Editing a nanobody against a bacterial putative restriction endonuclease

The starting design is a 126-residue nanobody that sits on its target mainly through CDR3, with a little help from CDR1. The target is a bacterial putative restriction endonuclease domain-containing protein, possibly just one domain of it.

Target sequence: MYRRNGVQEYVVWQLYENQVVWFILQAGHYVALTPDDDGILRSRVFPGLWLAVNDLLAGNLAQVLAIVQQGVQTDEHNAFIQKMKA

Starting nanobody: QVQLQESGGGLVQAGGSLRLSCAASGGTSNIKTMAWFRQAPGKAREFAAGIRVGDGSTDYEDSVKGRFTISRDNAKNTMYLQMNSLKPEDTAVYYCAASFIPSRRRLSKEEKYAYWGKGTQVTVSS

Residues are numbered sequentially along each chain, not by an antibody scheme. The site combines a target helix bearing Gln63, Ala66, Gln70 and Gln73, an acidic loop from Asp36 to Asp38, and strands carrying Ile40, Arg42 and Trp50. The nanobody's Asn30, Lys32, Ser99, Phe100, Ala114 and Tyr115 line the helix, while its Ser103, Arg104 and Arg105 meet the loop. Its Ile101 and Lys112 reach both.

Every structure here is computed, and every gain, loss or tie is an estimate rather than a measurement. Each trial edits the template, meaning the best design so far, and is compared with it.

Trial 1. Ser99Lys and Ala114Val, both in CDR3, give a design that is expected to be a much weaker binder. In the template, Ser99 hydrogen-bonds to target Gln70 and Ala114 rests against the same residue. The variant has no reliable pose, so its contacts cannot be read. Both new side chains are larger and may crowd Gln70, but their effects cannot be separated.

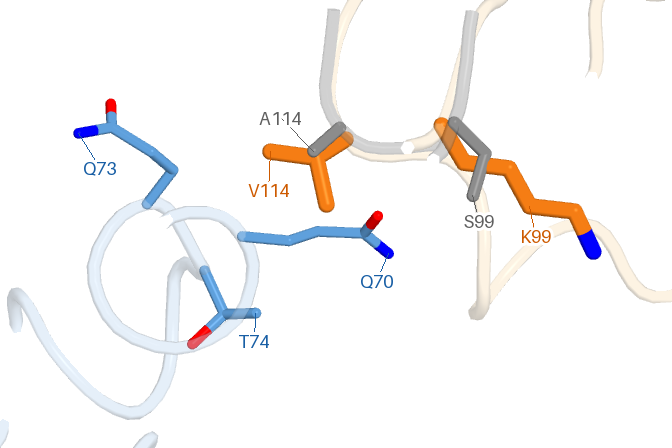
Ser99Lys and Ala114Val near target Gln70, Gln73 and Thr74, with old side chains in gray, new ones in orange and target residues in blue. Only one of the repeated predictions is pictured each time, with dashes for its possible hydrogen bonds; a bond that most other predictions lack is treated as absent in the text.

Trial 2. With Phe100Val in CDR3, the nanobody is less likely to bind, by the model. Valine keeps the backbone hydrogen bonds to target Gln63 and Gln70 and the packing against Ala66 and Gln70. It even reaches target Ile67, and the nanobody's Tyr115 picks up Gln70. These contacts do not explain the decline, though a broad ring may cover the helix better than a short, branched side chain.

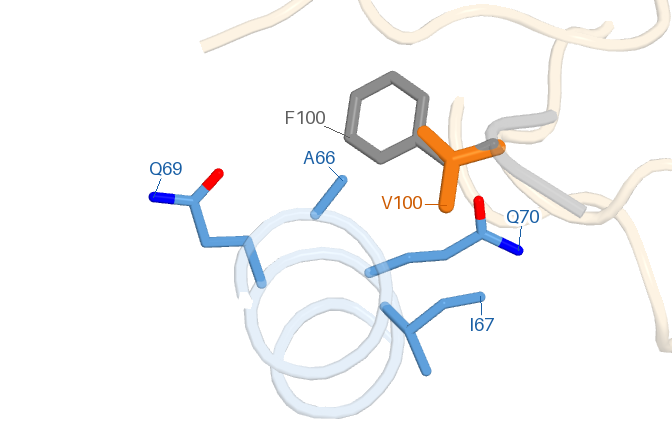
Phe100Val beside target Ala66, Ile67, Gln69 and Gln70.

Trial 3. Ser99Val on its own is expected to make a much weaker binder. Valine has no hydroxyl to continue serine's hydrogen bond with target Gln70, and the model cannot settle on a placement for the nanobody. Since a single edit does this, position 99 appears to need serine's small size, its hydroxyl, or both.

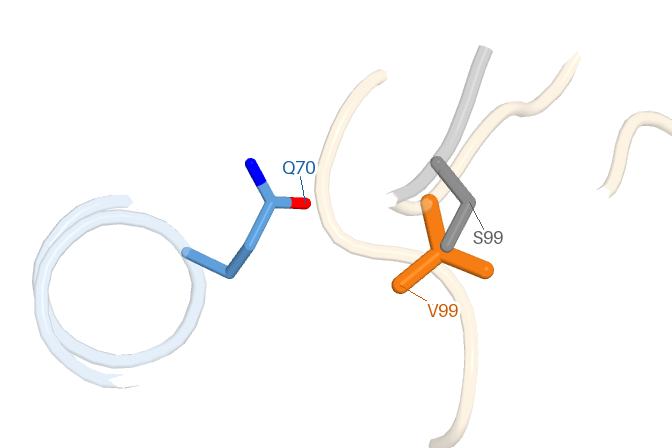
Ser99Val beside target Gln70.

Trial 4. The CDR3 pair Ser103Tyr and Arg104Ser leaves the design less likely to bind, by the model. Ser103 has a backbone hydrogen bond to target Asp38, whereas tyrosine only grazes Asp37 and Asp38. Arg104 hydrogen-bonds to the backbone of target Asp37 and, through its own backbone, to Asp38; serine bonds only to Asp38. The nanobody's Phe100 gains contact with target Gln69. Removing a positive charge beside an acidic loop could be costly, but either edit may be responsible.

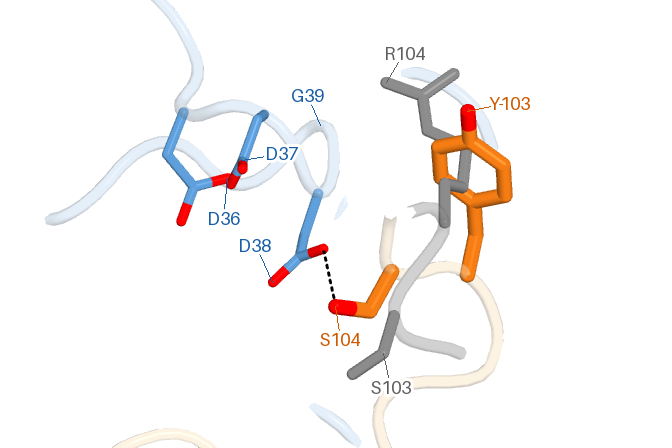
Ser103Tyr and Arg104Ser along the target loop from Asp36 to Gly39.

Trial 5. Arg104Lys is expected to bind about as well as the template. Lysine keeps the backbone hydrogen bond to target Asp38 and gives up the bond to the backbone of Asp37. That bond therefore seems dispensable, at least while the side chain stays long and positive. The template keeps its arginine.

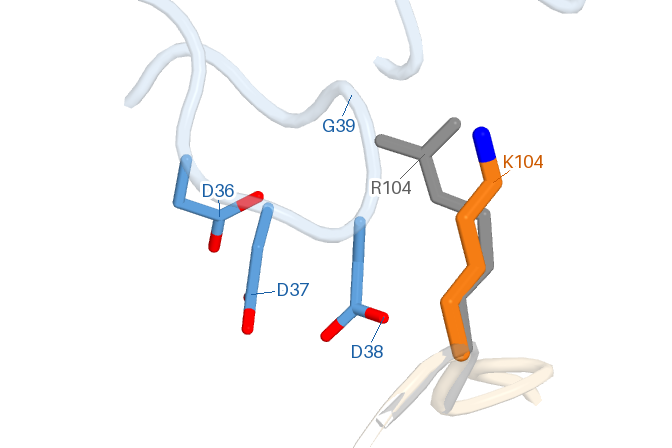
Arg104Lys next to target Asp36, Asp37, Asp38 and Gly39.

Trial 6. Combining Ser99Phe with Phe100Tyr makes binding far less likely, by the model. The original pair holds target Gln63, Ala66 and Gln70, but no dependable arrangement emerges for the variant. A bulky ring replacing the small serine is the likelier cause, given trial 3, although the added hydroxyl at position 100 is not tested separately.

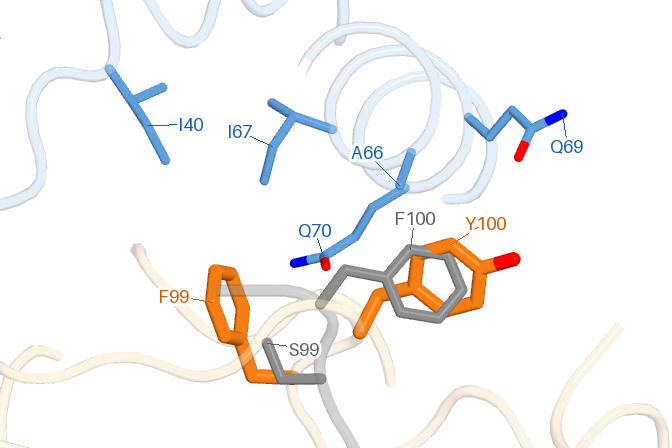
Ser99Phe and Phe100Tyr near target Ile40, Ala66, Ile67, Gln69 and Gln70.

Trial 7. The CDR3 edit Ile101Tyr is expected to yield a weaker binder. Isoleucine nestles against target Asp38, Ile40 and Gln70. Tyrosine keeps these, extends to Trp50 and Ile67, and hydrogen-bonds to Asp36 and Arg42. The nanobody's Pro102 and Arg104 also gain contacts with target Asp38. The richer interface does not account for the result. Perhaps the ring fits with strain, or its hydroxyl gains too little to repay the loss of surrounding water.

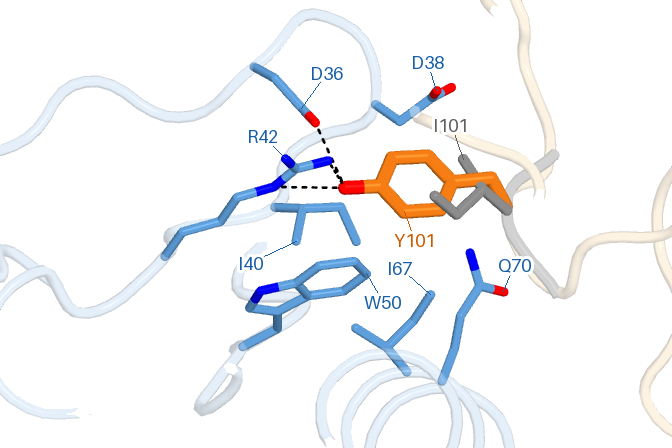
Ile101Tyr among target Asp36, Asp38, Ile40, Arg42, Trp50, Ile67 and Gln70.

Trial 8. Asn30Tyr, in CDR1, makes the nanobody less likely to bind, by the model. Asparagine lies against target Ala66, and tyrosine spreads over both Ala62 and Ala66. A ring on two alanines looks chemically reasonable, and the contacts offer no clear reason for the drop.

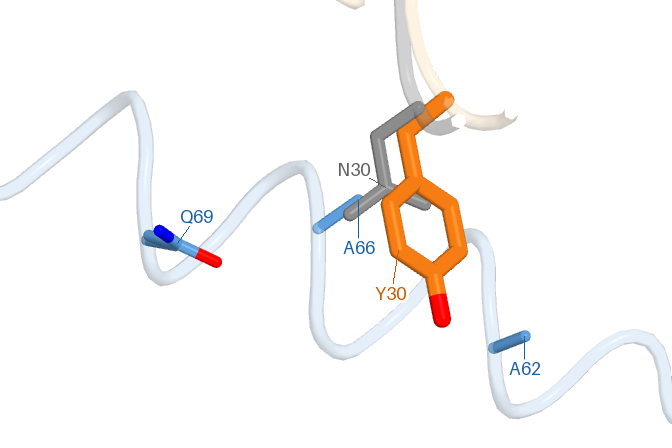
Asn30Tyr beside target Ala62, Ala66 and Gln69.

Trial 9. Asn30Asp together with Ser99Asp is expected to produce a much weaker binder. The original residues touch target Ala66 and Gln70 respectively, while the variant cannot be placed with confidence. Added negative charge may be unwelcome at a site that includes an acidic loop. Alternatively, losing Ser99 may be enough, as it is in trial 3.

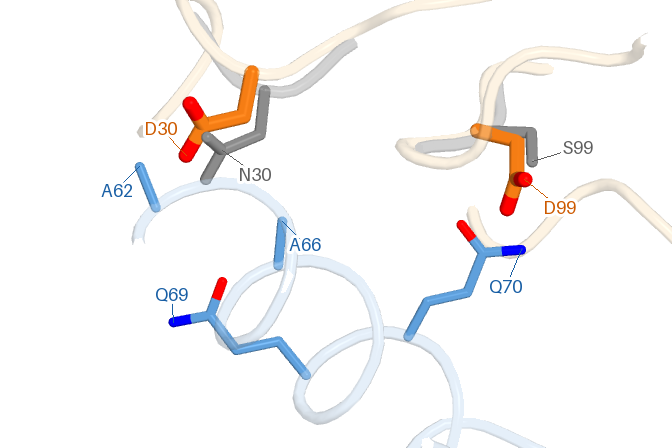
Asn30Asp and Ser99Asp, laid onto the earlier design's pose, near target Ala62, Ala66, Gln69 and Gln70.

Trial 10. With Ser103Gln, the design is more likely to bind, by the model. Serine's backbone hydrogen bond to target Asp38 disappears, and glutamine only brushes that residue, while the neighboring Arg104 now packs against it. The benefit may be indirect, with a flexible polar side chain letting CDR3 settle differently on the acidic loop. Gln103 is carried forward in the new template.

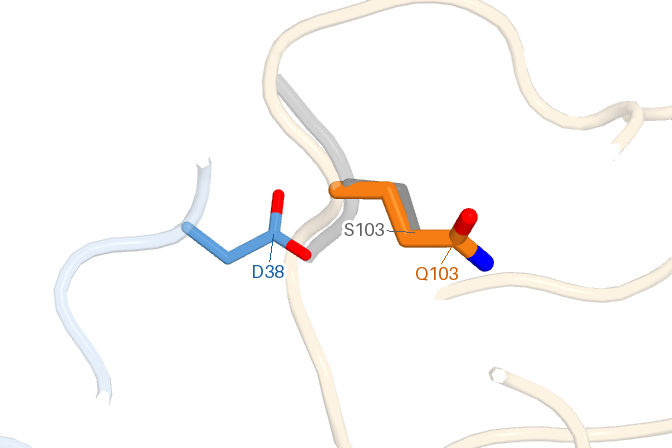
Ser103Gln beside target Asp38.

Trial 11. Ile101Asn is expected to give a far weaker binder than this template. Asparagine touches and hydrogen-bonds to target Asp38 but abandons isoleucine's packing on Ile40 and Gln70. Elsewhere in CDR3, Arg104 loses its packing on target Asp38, Arg105 its salt bridge to Asp37, and Lys112 its backbone bond to Gln70, although Lys112 gains a salt bridge to Asp37. Taken with trial 7, this suggests that a medium-sized, nonpolar side chain here anchors the surrounding loop.

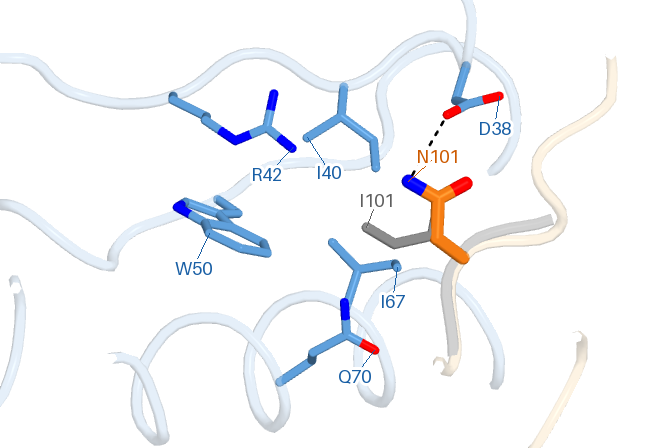
Ile101Asn among target Asp38, Ile40, Arg42, Trp50, Ile67 and Gln70.

Trial 12. By the model, Phe100Arg with Arg104Phe is much less likely to bind. In the template, Phe100 lies on target Ala66 and Gln70 and Arg104 on Asp38; the variant finds no convincing pose. The swap puts a charge by the uncharged helix patch and a nonpolar ring by the acidic loop, and either mismatch could be to blame.

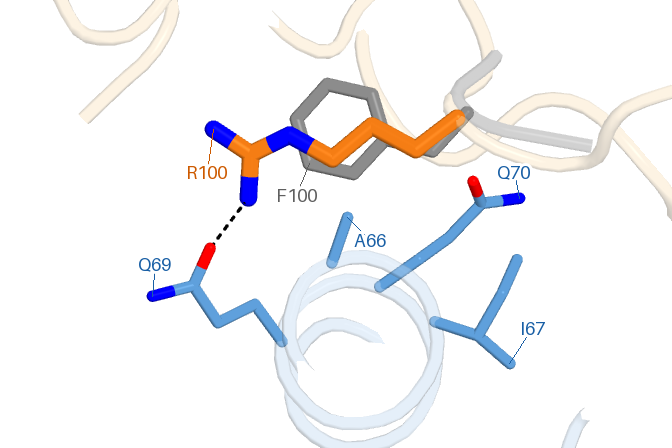
Phe100Arg beside target Ala66, Ile67, Gln69 and Gln70.

Trial 13. Phe100Ile plus Arg104Lys is expected to be a much weaker binder. The template's contacts with the target helix and Asp38 give way to an uncertain placement. Lysine at 104 makes little difference in trial 5, so suspicion falls on isoleucine, which is branched like the valine of trial 2. This remains an inference, because the template has changed since then and the edits may interact.

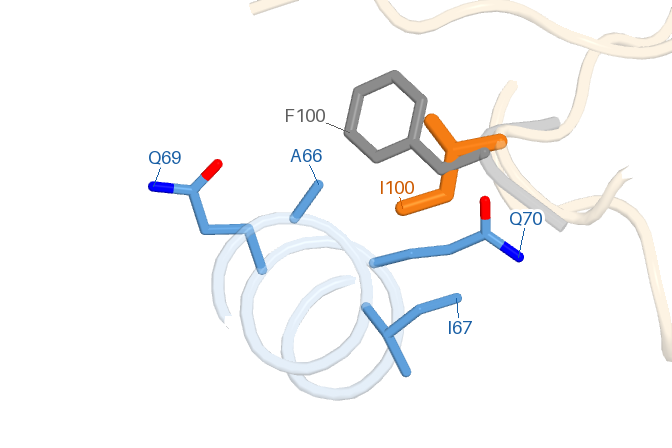
Phe100Ile beside target Ala66, Ile67, Gln69 and Gln70.

Trial 14. Arg104Ser and Lys112Arg, both in CDR3, make the design far less likely to bind, by the model. Serine keeps the backbone bond to target Asp38 and trades arginine's packing there for another hydrogen bond, and the nanobody's Gln103 gains a backbone bond to the same residue. Lys112 has a salt bridge to target Asp38 and a backbone bond to Gln70. Arginine retains both and adds bridges to Asp36 and Asp37, while approaching the positive Arg42. These mostly attractive contacts leave so large a decline unexplained.

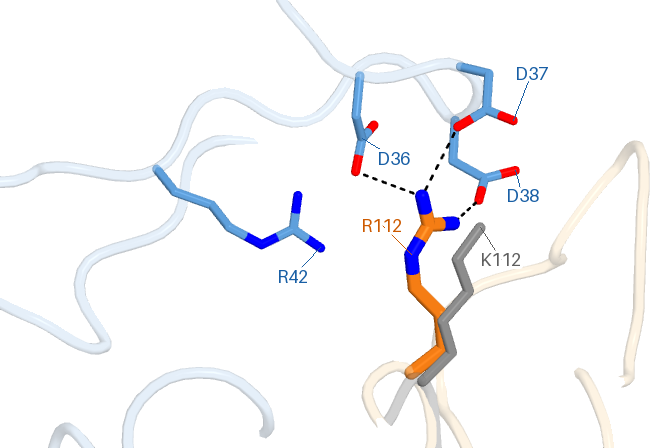
Lys112Arg facing target Asp36, Asp37, Asp38 and Arg42.

Trial 15. Pairing Phe100Asn with Lys112Arg is expected to result in a much weaker binder. Asparagine preserves phenylalanine's contacts and adds a hydrogen bond to the backbone of target Ala66. Arg112 keeps lysine's contacts, adds a bridge to target Asp37 and comes near Arg42, while the nanobody's Arg105 loses its packing on Asp37. The missing ring at position 100 may matter, as may the bulkier charged group at 112, but neither edit is isolated.

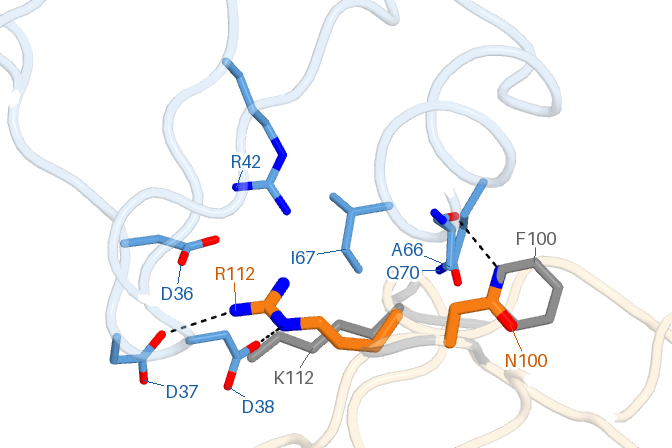
Phe100Asn and Lys112Arg near target Asp36, Asp37, Asp38, Arg42, Ala66, Ile67 and Gln70.

Trial 16. The CDR3 edits Lys109Arg and Tyr115Trp give a design that is expected to be a stronger binder. Lys109 has no lasting target contact, whereas arginine forms salt bridges with Asp37 and Asp38. Tyr115 rests on target Gln73, and the wider tryptophan covers Gln70 too. The nanobody's Lys112 gains bridges to target Asp36 and Asp37 and moves near Arg42, while Arg104 loses its packing on Asp38. Better charge pairing and broader ring contact could both contribute. Both edits are carried forward.

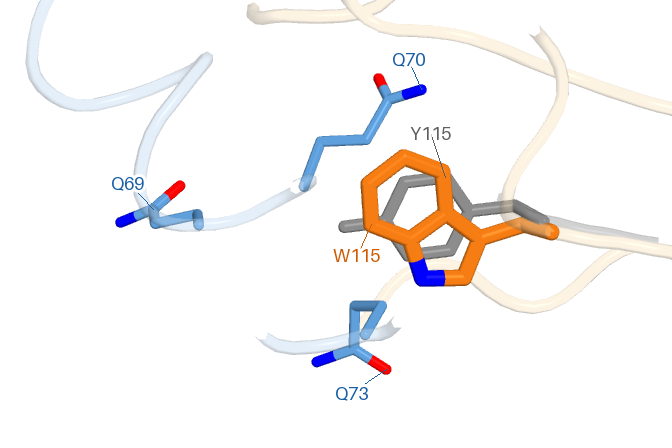
Tyr115Trp beside target Gln69, Gln70 and Gln73.

The best design overall carries Ser103Gln, Lys109Arg and Tyr115Trp. It is expected to be a much stronger binder than the starting nanobody, although its predicted interface is only moderately confident.

Final nanobody: QVQLQESGGGLVQAGGSLRLSCAASGGTSNIKTMAWFRQAPGKAREFAAGIRVGDGSTDYEDSVKGRFTISRDNAKNTMYLQMNSLKPEDTAVYYCAASFIPQRRRLSREEKYAWWGKGTQVTVSS

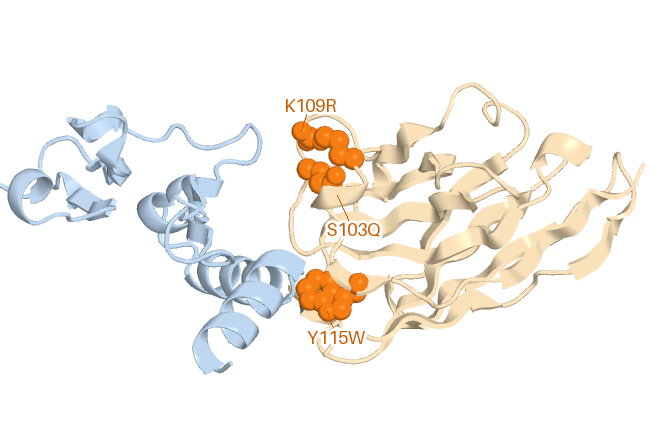
The whole final complex, with the target in pale blue, the nanobody in pale orange and the side chains that differ from the start as orange spheres.

For this target, the predictions favor a binder that grips the helix around Gln70 and offers positive charge to the loop from Asp36 to Asp38. On the helix side, they favor the nanobody's small, polar Ser99, the ring of Phe100, and Ile101 packed against target Ile40. Asn30, Lys32 and Ala114 complete that face. On the loop side, they favor glutamine at binder position 103, arginine or lysine at 104, and the retained Arg105 and Lys112. Arginine at 109 and tryptophan at 115 are favored as a pair.

The predictions argue against enlarging Ser99, shrinking Phe100, making Ile101 polar or bulky, and placing tyrosine at position 30. Serine at 104, arginine at 112 and added acidic residues also warrant caution, though they are tested only in combinations. Extra contacts alone are a poor guide here, since several variants gain them and are still predicted to bind more weakly.